Minibinder mutations against an Aha1-like domain

The binder covers a patch of aromatic and aliphatic side chains on the target's strands, bordered by a helix and by loops rich in glycine and acidic residues. The target is an Activator of Hsp90 ATPase homologue 1/2-like C-terminal domain-containing protein from Alphaproteobacteria.

Target sequence: MSIVEGTVDLTRDFDQPIAEVFAAWSSEDAQRTWGEPGEGWEMSFERFRFHVGETDICRFGPKGGPQYINENRYLLIEPEQRIVYATSLKSADRLTFAGTLAITFETTGDGTRMRLIEQGLYFDGQDDVAGHRSGWEGMLESLGKYLRGRR

Starting binder: GLAELVRIAREAGSWQAFYRYLRRYLREQQGGDEDDEDVPISPYEFYYLYKRVRAALEDDDDDDFDDFDDFDD

Structure prediction before any mutation:
């Protein structure tokens, strides 16, 4: 039985304006698109409200493999400026991670600088900050590809 | 690296087998303890690595990996 704390702190520059980068977070269709790992994987939002005081729920995992549940309860939404939510992950009905995630957006000329900070607690060795950092780095790479490919 | 993971995915034949091989592989790359047989892969790390491996397998239009999730049929 263990609890380990950790923080992921990532910054990315995108060529797209803040409105487009922010919309990638506020839109269920956008999040499903840039977050999709492809065929053979399940990902669905049981709830997507993107509203302070509401909890959004995403169930995901490979078909026939582990299934994960992510819950995000929004604490602050400042359009095109900042998003803050309490976040958790469960696997097999077991809480494996709980924390807070903040995303900030600022203009850099014609583009956007986005910073993502996830700070939280990792339970019983079932998850860890290195894995979250690696995962977010990859997810933000996918976000960049999504933004560049929009037509 | 990625080439090794792609090879593991082709040899595994199922998601369960791939998950087990990937878990072992990641521990070895991190100098992990052999006594941690039941430690799962971080969900976000698995999600990302799966996406990378799948993309590498689909760089031609022969989609052998589209049958990956149906191996148990």

The 73-residue binder docks mainly through its third helix. Its Pro43, Tyr44, Phe46 and Tyr47 meet a surface that includes target Trp41, Phe60, Tyr68, Leu89 and Met139. All structures and binding changes here are computed predictions, not observations. Each step mutates the reference, meaning the best design so far, and is compared with it.

1. The Q30K variant is predicted to perform on par with the reference, which stays unchanged. Neither side chain at this helix 2 site makes a lasting target contact. The hydrogen bond from binder Tyr48 to target Glu141 disappears, apparently at little cost.

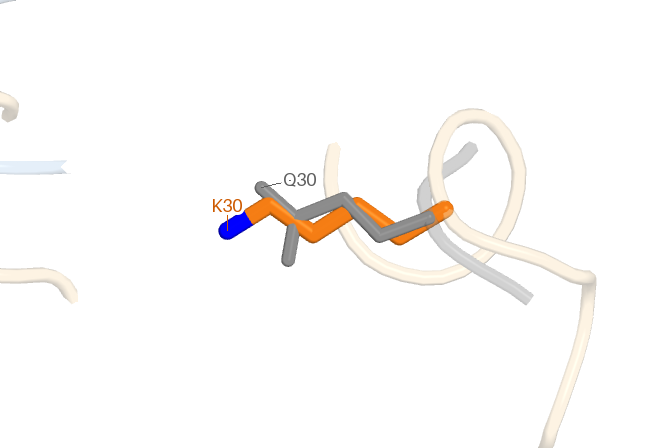
Q30K, with the old side chain gray and the new one orange; target residues, blue in other close-ups, are too distant to draw. Only one of the repeated predictions is pictured each time, with dashes for its possible hydrogen bonds; the text counts only contacts that most of the models share.

2. The binder bearing S42K/D66Y is expected to engage the target less tightly than the reference does. Ser42, just before helix 3, hydrogen-bonds to target Asp127 and lies against target Gly131, while Asp66 in the tail sits near the like-charged target Glu39. The variant cannot be placed reliably. Losing the serine's close fit may outweigh any relief of repulsion, but the two effects are not separated.

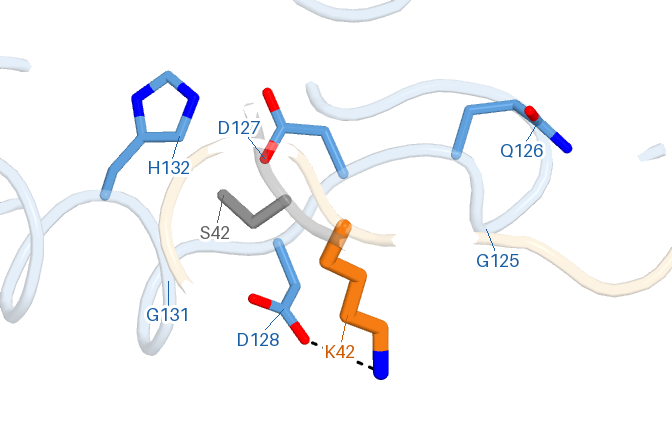
S42K beside target Gln126, Asp127, Asp128 and Gly131.

3. The Y48I/Y50G variant is predicted to bind far better and becomes the reference. In helix 3, Tyr48 touches target Gly138 and hydrogen-bonds to Glu141, whereas Ile48 rests on Gly135, Gly138 and Met139 of the target helix. Glycines leave a flat surface that plausibly suits a compact hydrophobic group. Gly50 gives up the tyrosine's contacts with target Glu39, Gly40 and Trp41, and binder Tyr19 takes over the hydrogen bond to the Glu39 backbone. Either mutation, or both, could supply the gain.

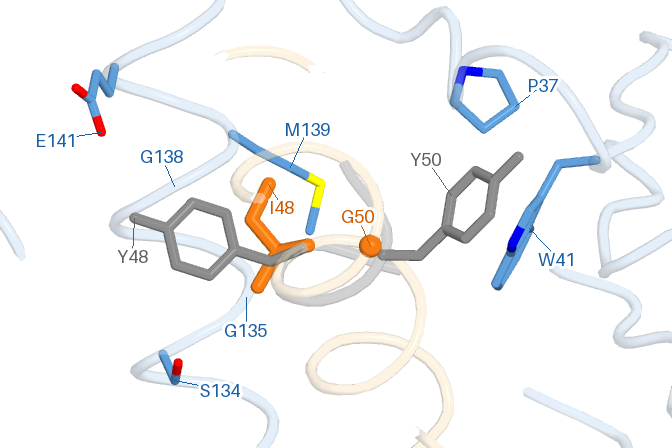
Y48I/Y50G with target Trp41, Gly135, Gly138, Met139 and Glu141.

4. The E45K variant performs far worse than the reference in the prediction. Glu45, in helix 3, lies against target Gly131, and no dependable docking emerges with lysine. That modest contact does not explain so large a loss.

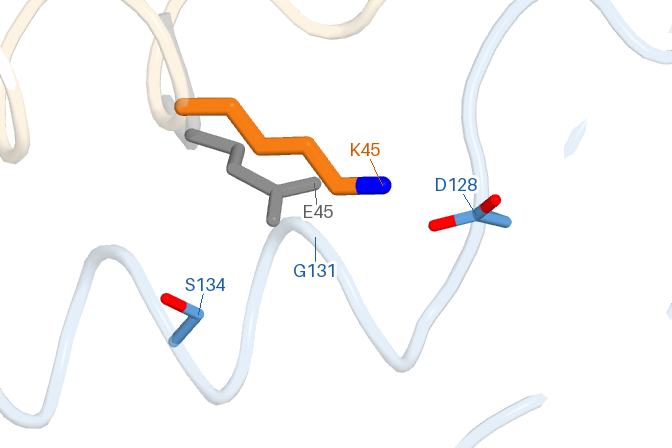
E45K laid onto the earlier design's pose, near target Asp128, Gly131 and Ser134.

5. With Y19I/E45L, the modelled binder engages the target much less tightly. Tyr19, in helix 2, hydrogen-bonds to the target's Glu39 backbone and touches its Gly40 and Trp41. Isoleucine cannot make that bond, and leucine replaces the glutamate beside target Gly131. The variant's placement is uncertain, and neither mutation can be singled out.

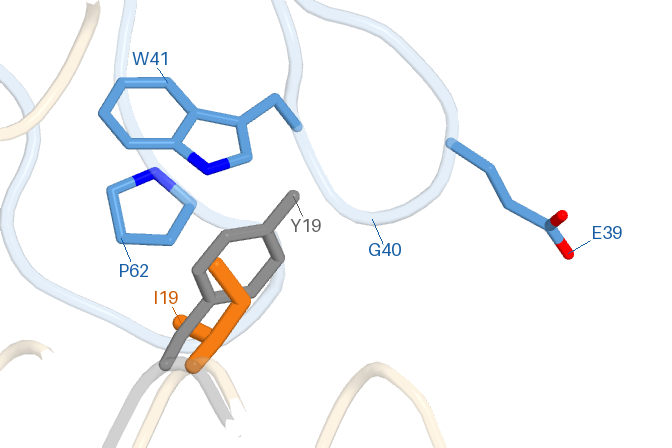
Y19I beside target Glu39, Gly40, Trp41 and Pro62.

6. The R23A/P43F variant is predicted to bind worse. Arg23 in helix 2 leans on target Pro66, which alanine only grazes. At the start of helix 3, Pro43 meets target Tyr68 and Asp127, while Phe43 reaches target Trp41, Phe60, Tyr68 and Leu89. The binder shifts, and its Tyr44 loses target Phe60 and Met139, suggesting that the new ring competes for an occupied surface.

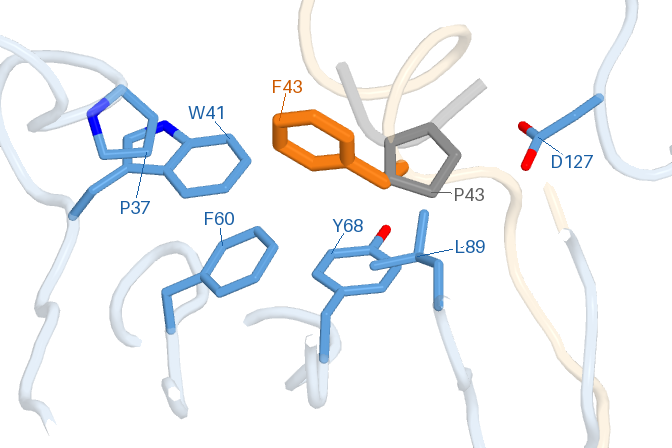
P43F among target Trp41, Phe60, Tyr68, Leu89 and Asp127.

7. The computed performance of P40H is far below that of the reference. Pro40, in the loop before helix 3, touches target Gln126, and histidine keeps that contact and adds a hydrogen bond. Elsewhere, binder Trp15 moves from target Glu39 to Pro62, and binder Tyr19 loses target Glu39 and Gly40. A looser hold on that target loop may outweigh the new bond.

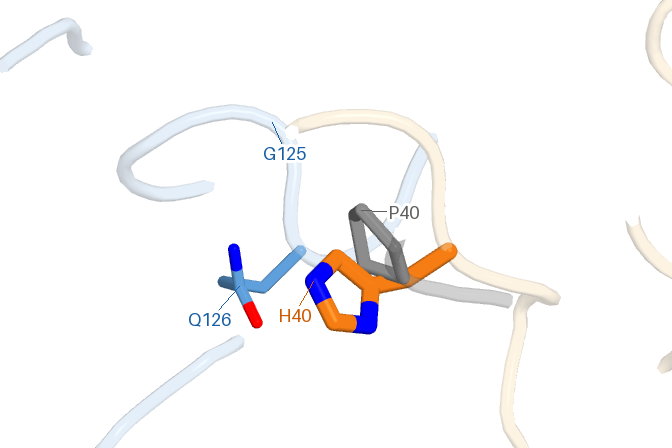
P40H next to target Gly125 and Gln126.

8. The binder bearing F46M/Y47F is expected to engage far less tightly. In the middle of helix 3, Phe46 contacts target Trp41, Pro62 and Tyr68. Tyr47 contacts target Pro37, Trp41 and Met139 and hydrogen-bonds to the target's Gly35 backbone. The variant has no reliable bound position, perhaps because it lacks the first residue's ring, the second's hydroxyl, or both.

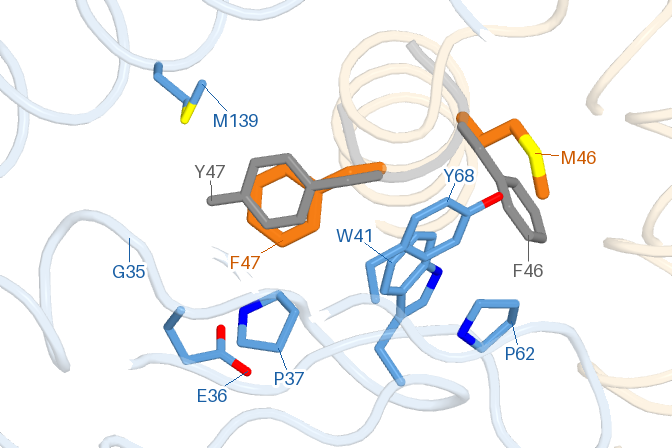
F46M/Y47F with target Gly35, Pro37, Trp41, Pro62 and Tyr68.

9. The Y44G/F71Q variant is predicted to bind far worse. Tyr44 in helix 3 nestles among target Phe60, Leu89, His132 and Met139, while Phe71 in the tail has no persistent target contact. No trustworthy complex emerges. Emptying the largely hydrophobic site around Tyr44 is the likelier cause, although Y44G is not tested alone.

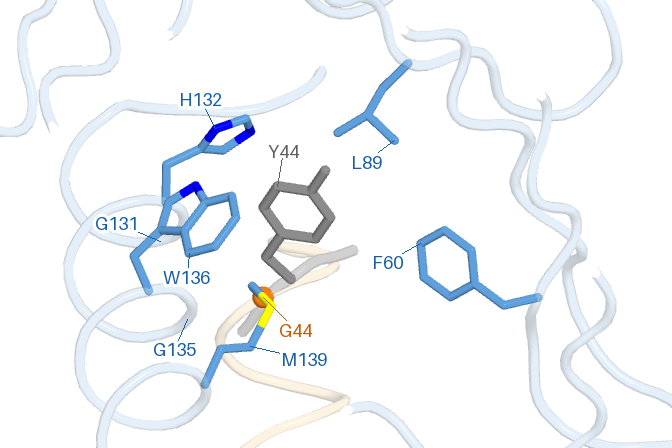
Y44G laid onto the earlier design's pose, among target Phe60, Leu89, His132 and Met139.

10. Against the target, I48H/R52T is computed to perform far worse. These helix 3 mutations put a polar ring where Ile48 fits against the target helix and remove the salt bridge from Arg52 to target Glu141. Either could be costly, and the docking is too uncertain to show new contacts.

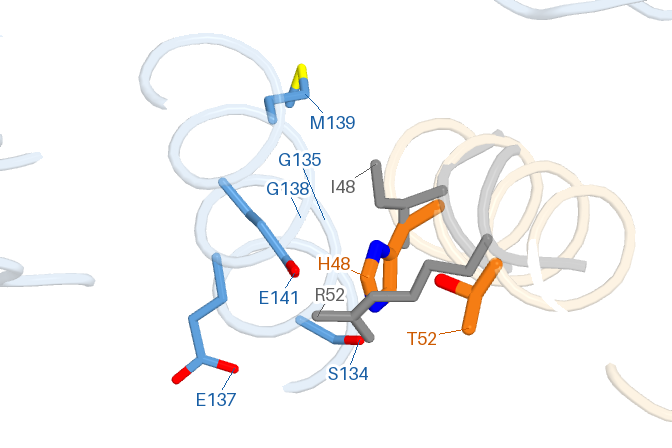
I48H/R52T facing target Gly135, Gly138, Met139 and Glu141.

11. The binder bearing Y19D is predicted to engage the target far more tightly and becomes the reference, retaining Y48I/Y50G. Asp19 trades the tyrosine's hydrogen bond to the target Glu39 backbone for one to target Trp41, and touches target Pro62. Binder Arg54 now bonds to that backbone instead. The short carboxylate plausibly suits the tryptophan's ring NH while leaving room for the arginine.

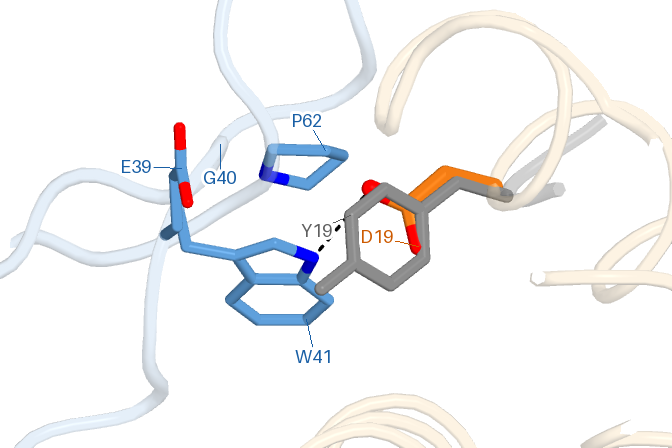
Y19D beside target Glu39, Gly40, Trp41 and Pro62.

12. The R54A variant is expected to bind far worse. Alanine at this helix 3 position touches target Gly38 and Glu39 but cannot replace the arginine's hydrogen bond to the Glu39 backbone. Binder Asp19 also loses target Trp41 and Pro62, which suggests that Arg54 and Asp19 work together.

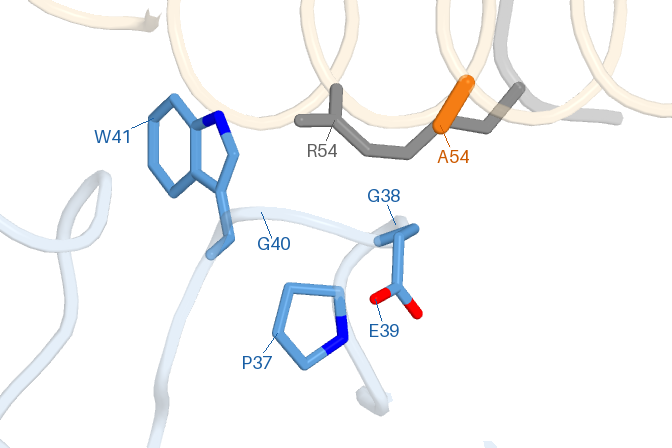
R54A against target Gly38, Glu39 and Gly40.

13. In the prediction, Y47Q performs worse than the reference. Glutamine keeps target Pro37 and Trp41 and adds Phe60, but loses target Met139 and the bond to the Gly35 backbone. Tyrosine seems better shaped to provide packing and a hydrogen bond at once.

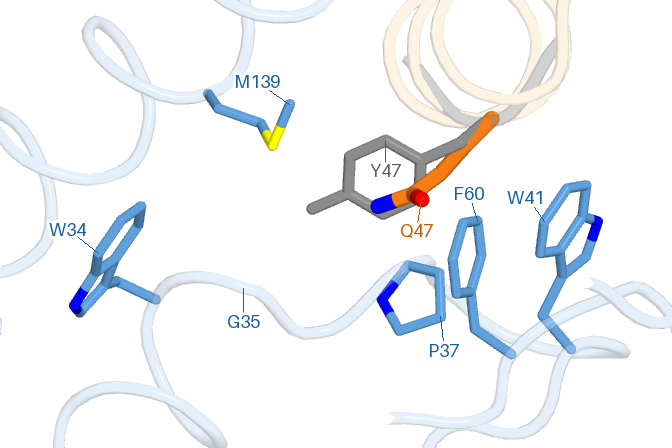
Y47Q among target Gly35, Pro37, Trp41, Phe60 and Met139.

14. With Q30K/R54A, the modelled binder engages less tightly than the reference. Lys30 forms a salt bridge with target Asp128, where Gln30 has no stable partner. As in step 12, the hydrogen bonds to target Glu39 and Trp41 are lost. The drop is milder than with R54A alone, so the bridge may partly compensate, though it does not form in step 1.

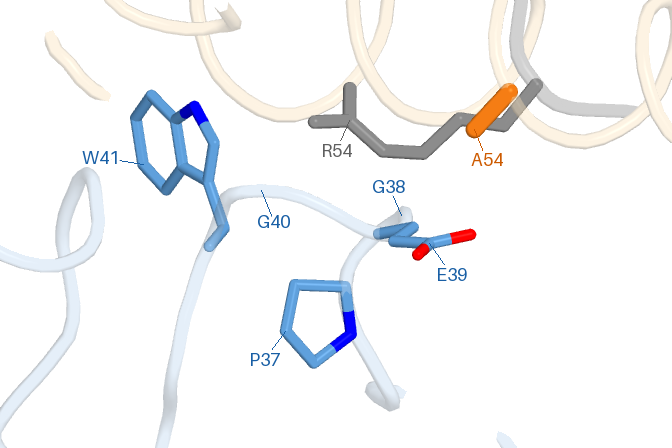
R54A beside the target stretch from Pro37 to Trp41.

15. The R23F/Y47N variant is predicted to bind far worse. It replaces the arginine resting on target Pro66 and the tyrosine bonded to target Gly35, and its position on the target is unresolved. Asparagine is probably too short to stand in for tyrosine, but R23F may share the blame.

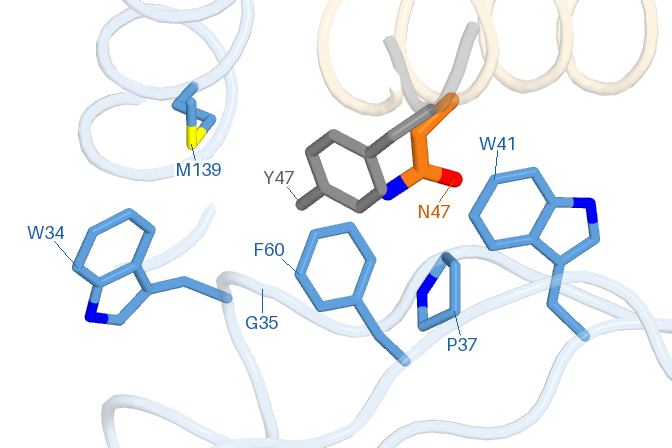
Y47N laid onto the earlier design's pose, near target Gly35, Pro37, Trp41 and Met139.

16. The F46Y/Y47R variant is computed to perform worse than the reference. Tyr46 keeps the phenylalanine's partners. Arg47 retains target Trp41 and the Gly35 backbone bond, but exchanges target Pro37 and Met139 for Phe60. The bond may be insufficient without the tyrosine's packing, or the added hydroxyl at binder position 46 may carry a cost.

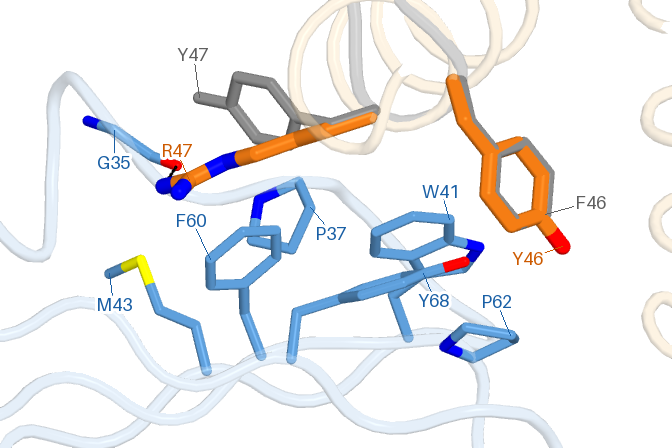
F46Y/Y47R with target Gly35, Trp41, Phe60, Pro62 and Tyr68.

The best design is the step 11 variant, Y19D/Y48I/Y50G. It has a confidently modelled interface and is predicted to bind far better than the starting binder.

Final binder: GLAELVRIAREAGSWQAFDRYLRRYLREQQGGDEDDEDVPISPYEFYILGKRVRAALEDDDDDDFDDFDDFDD

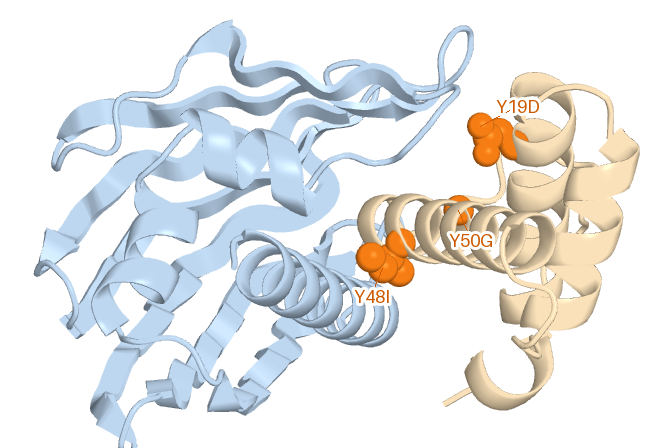
The final complex, with the target pale blue, the binder pale orange and the side chains that differ from the start as orange spheres.

For this target, the predictions favor a binder helix with an aromatic center: Tyr44 against target Phe60 and Leu89, Phe46 against target Trp41 and Tyr68, and Tyr47 both packing and bonding to the target Gly35 backbone. They favor a compact hydrophobic Ile48 against the target helix together with Gly50, a gain seen only as a pair. At the rim, they favor a short acceptor, Asp19, for target Trp41 and a long donor, Arg54, for the target Glu39 backbone.

The predictions also support keeping binder Pro40 and Glu45 and, on the weaker evidence of paired mutations, Ser42, Pro43, Arg23 and Arg52. They disfavor stripping the central rings, replacing Tyr47 or adding bulk near the start of helix 3. A new contact tends not to pay when established ones are lost with it.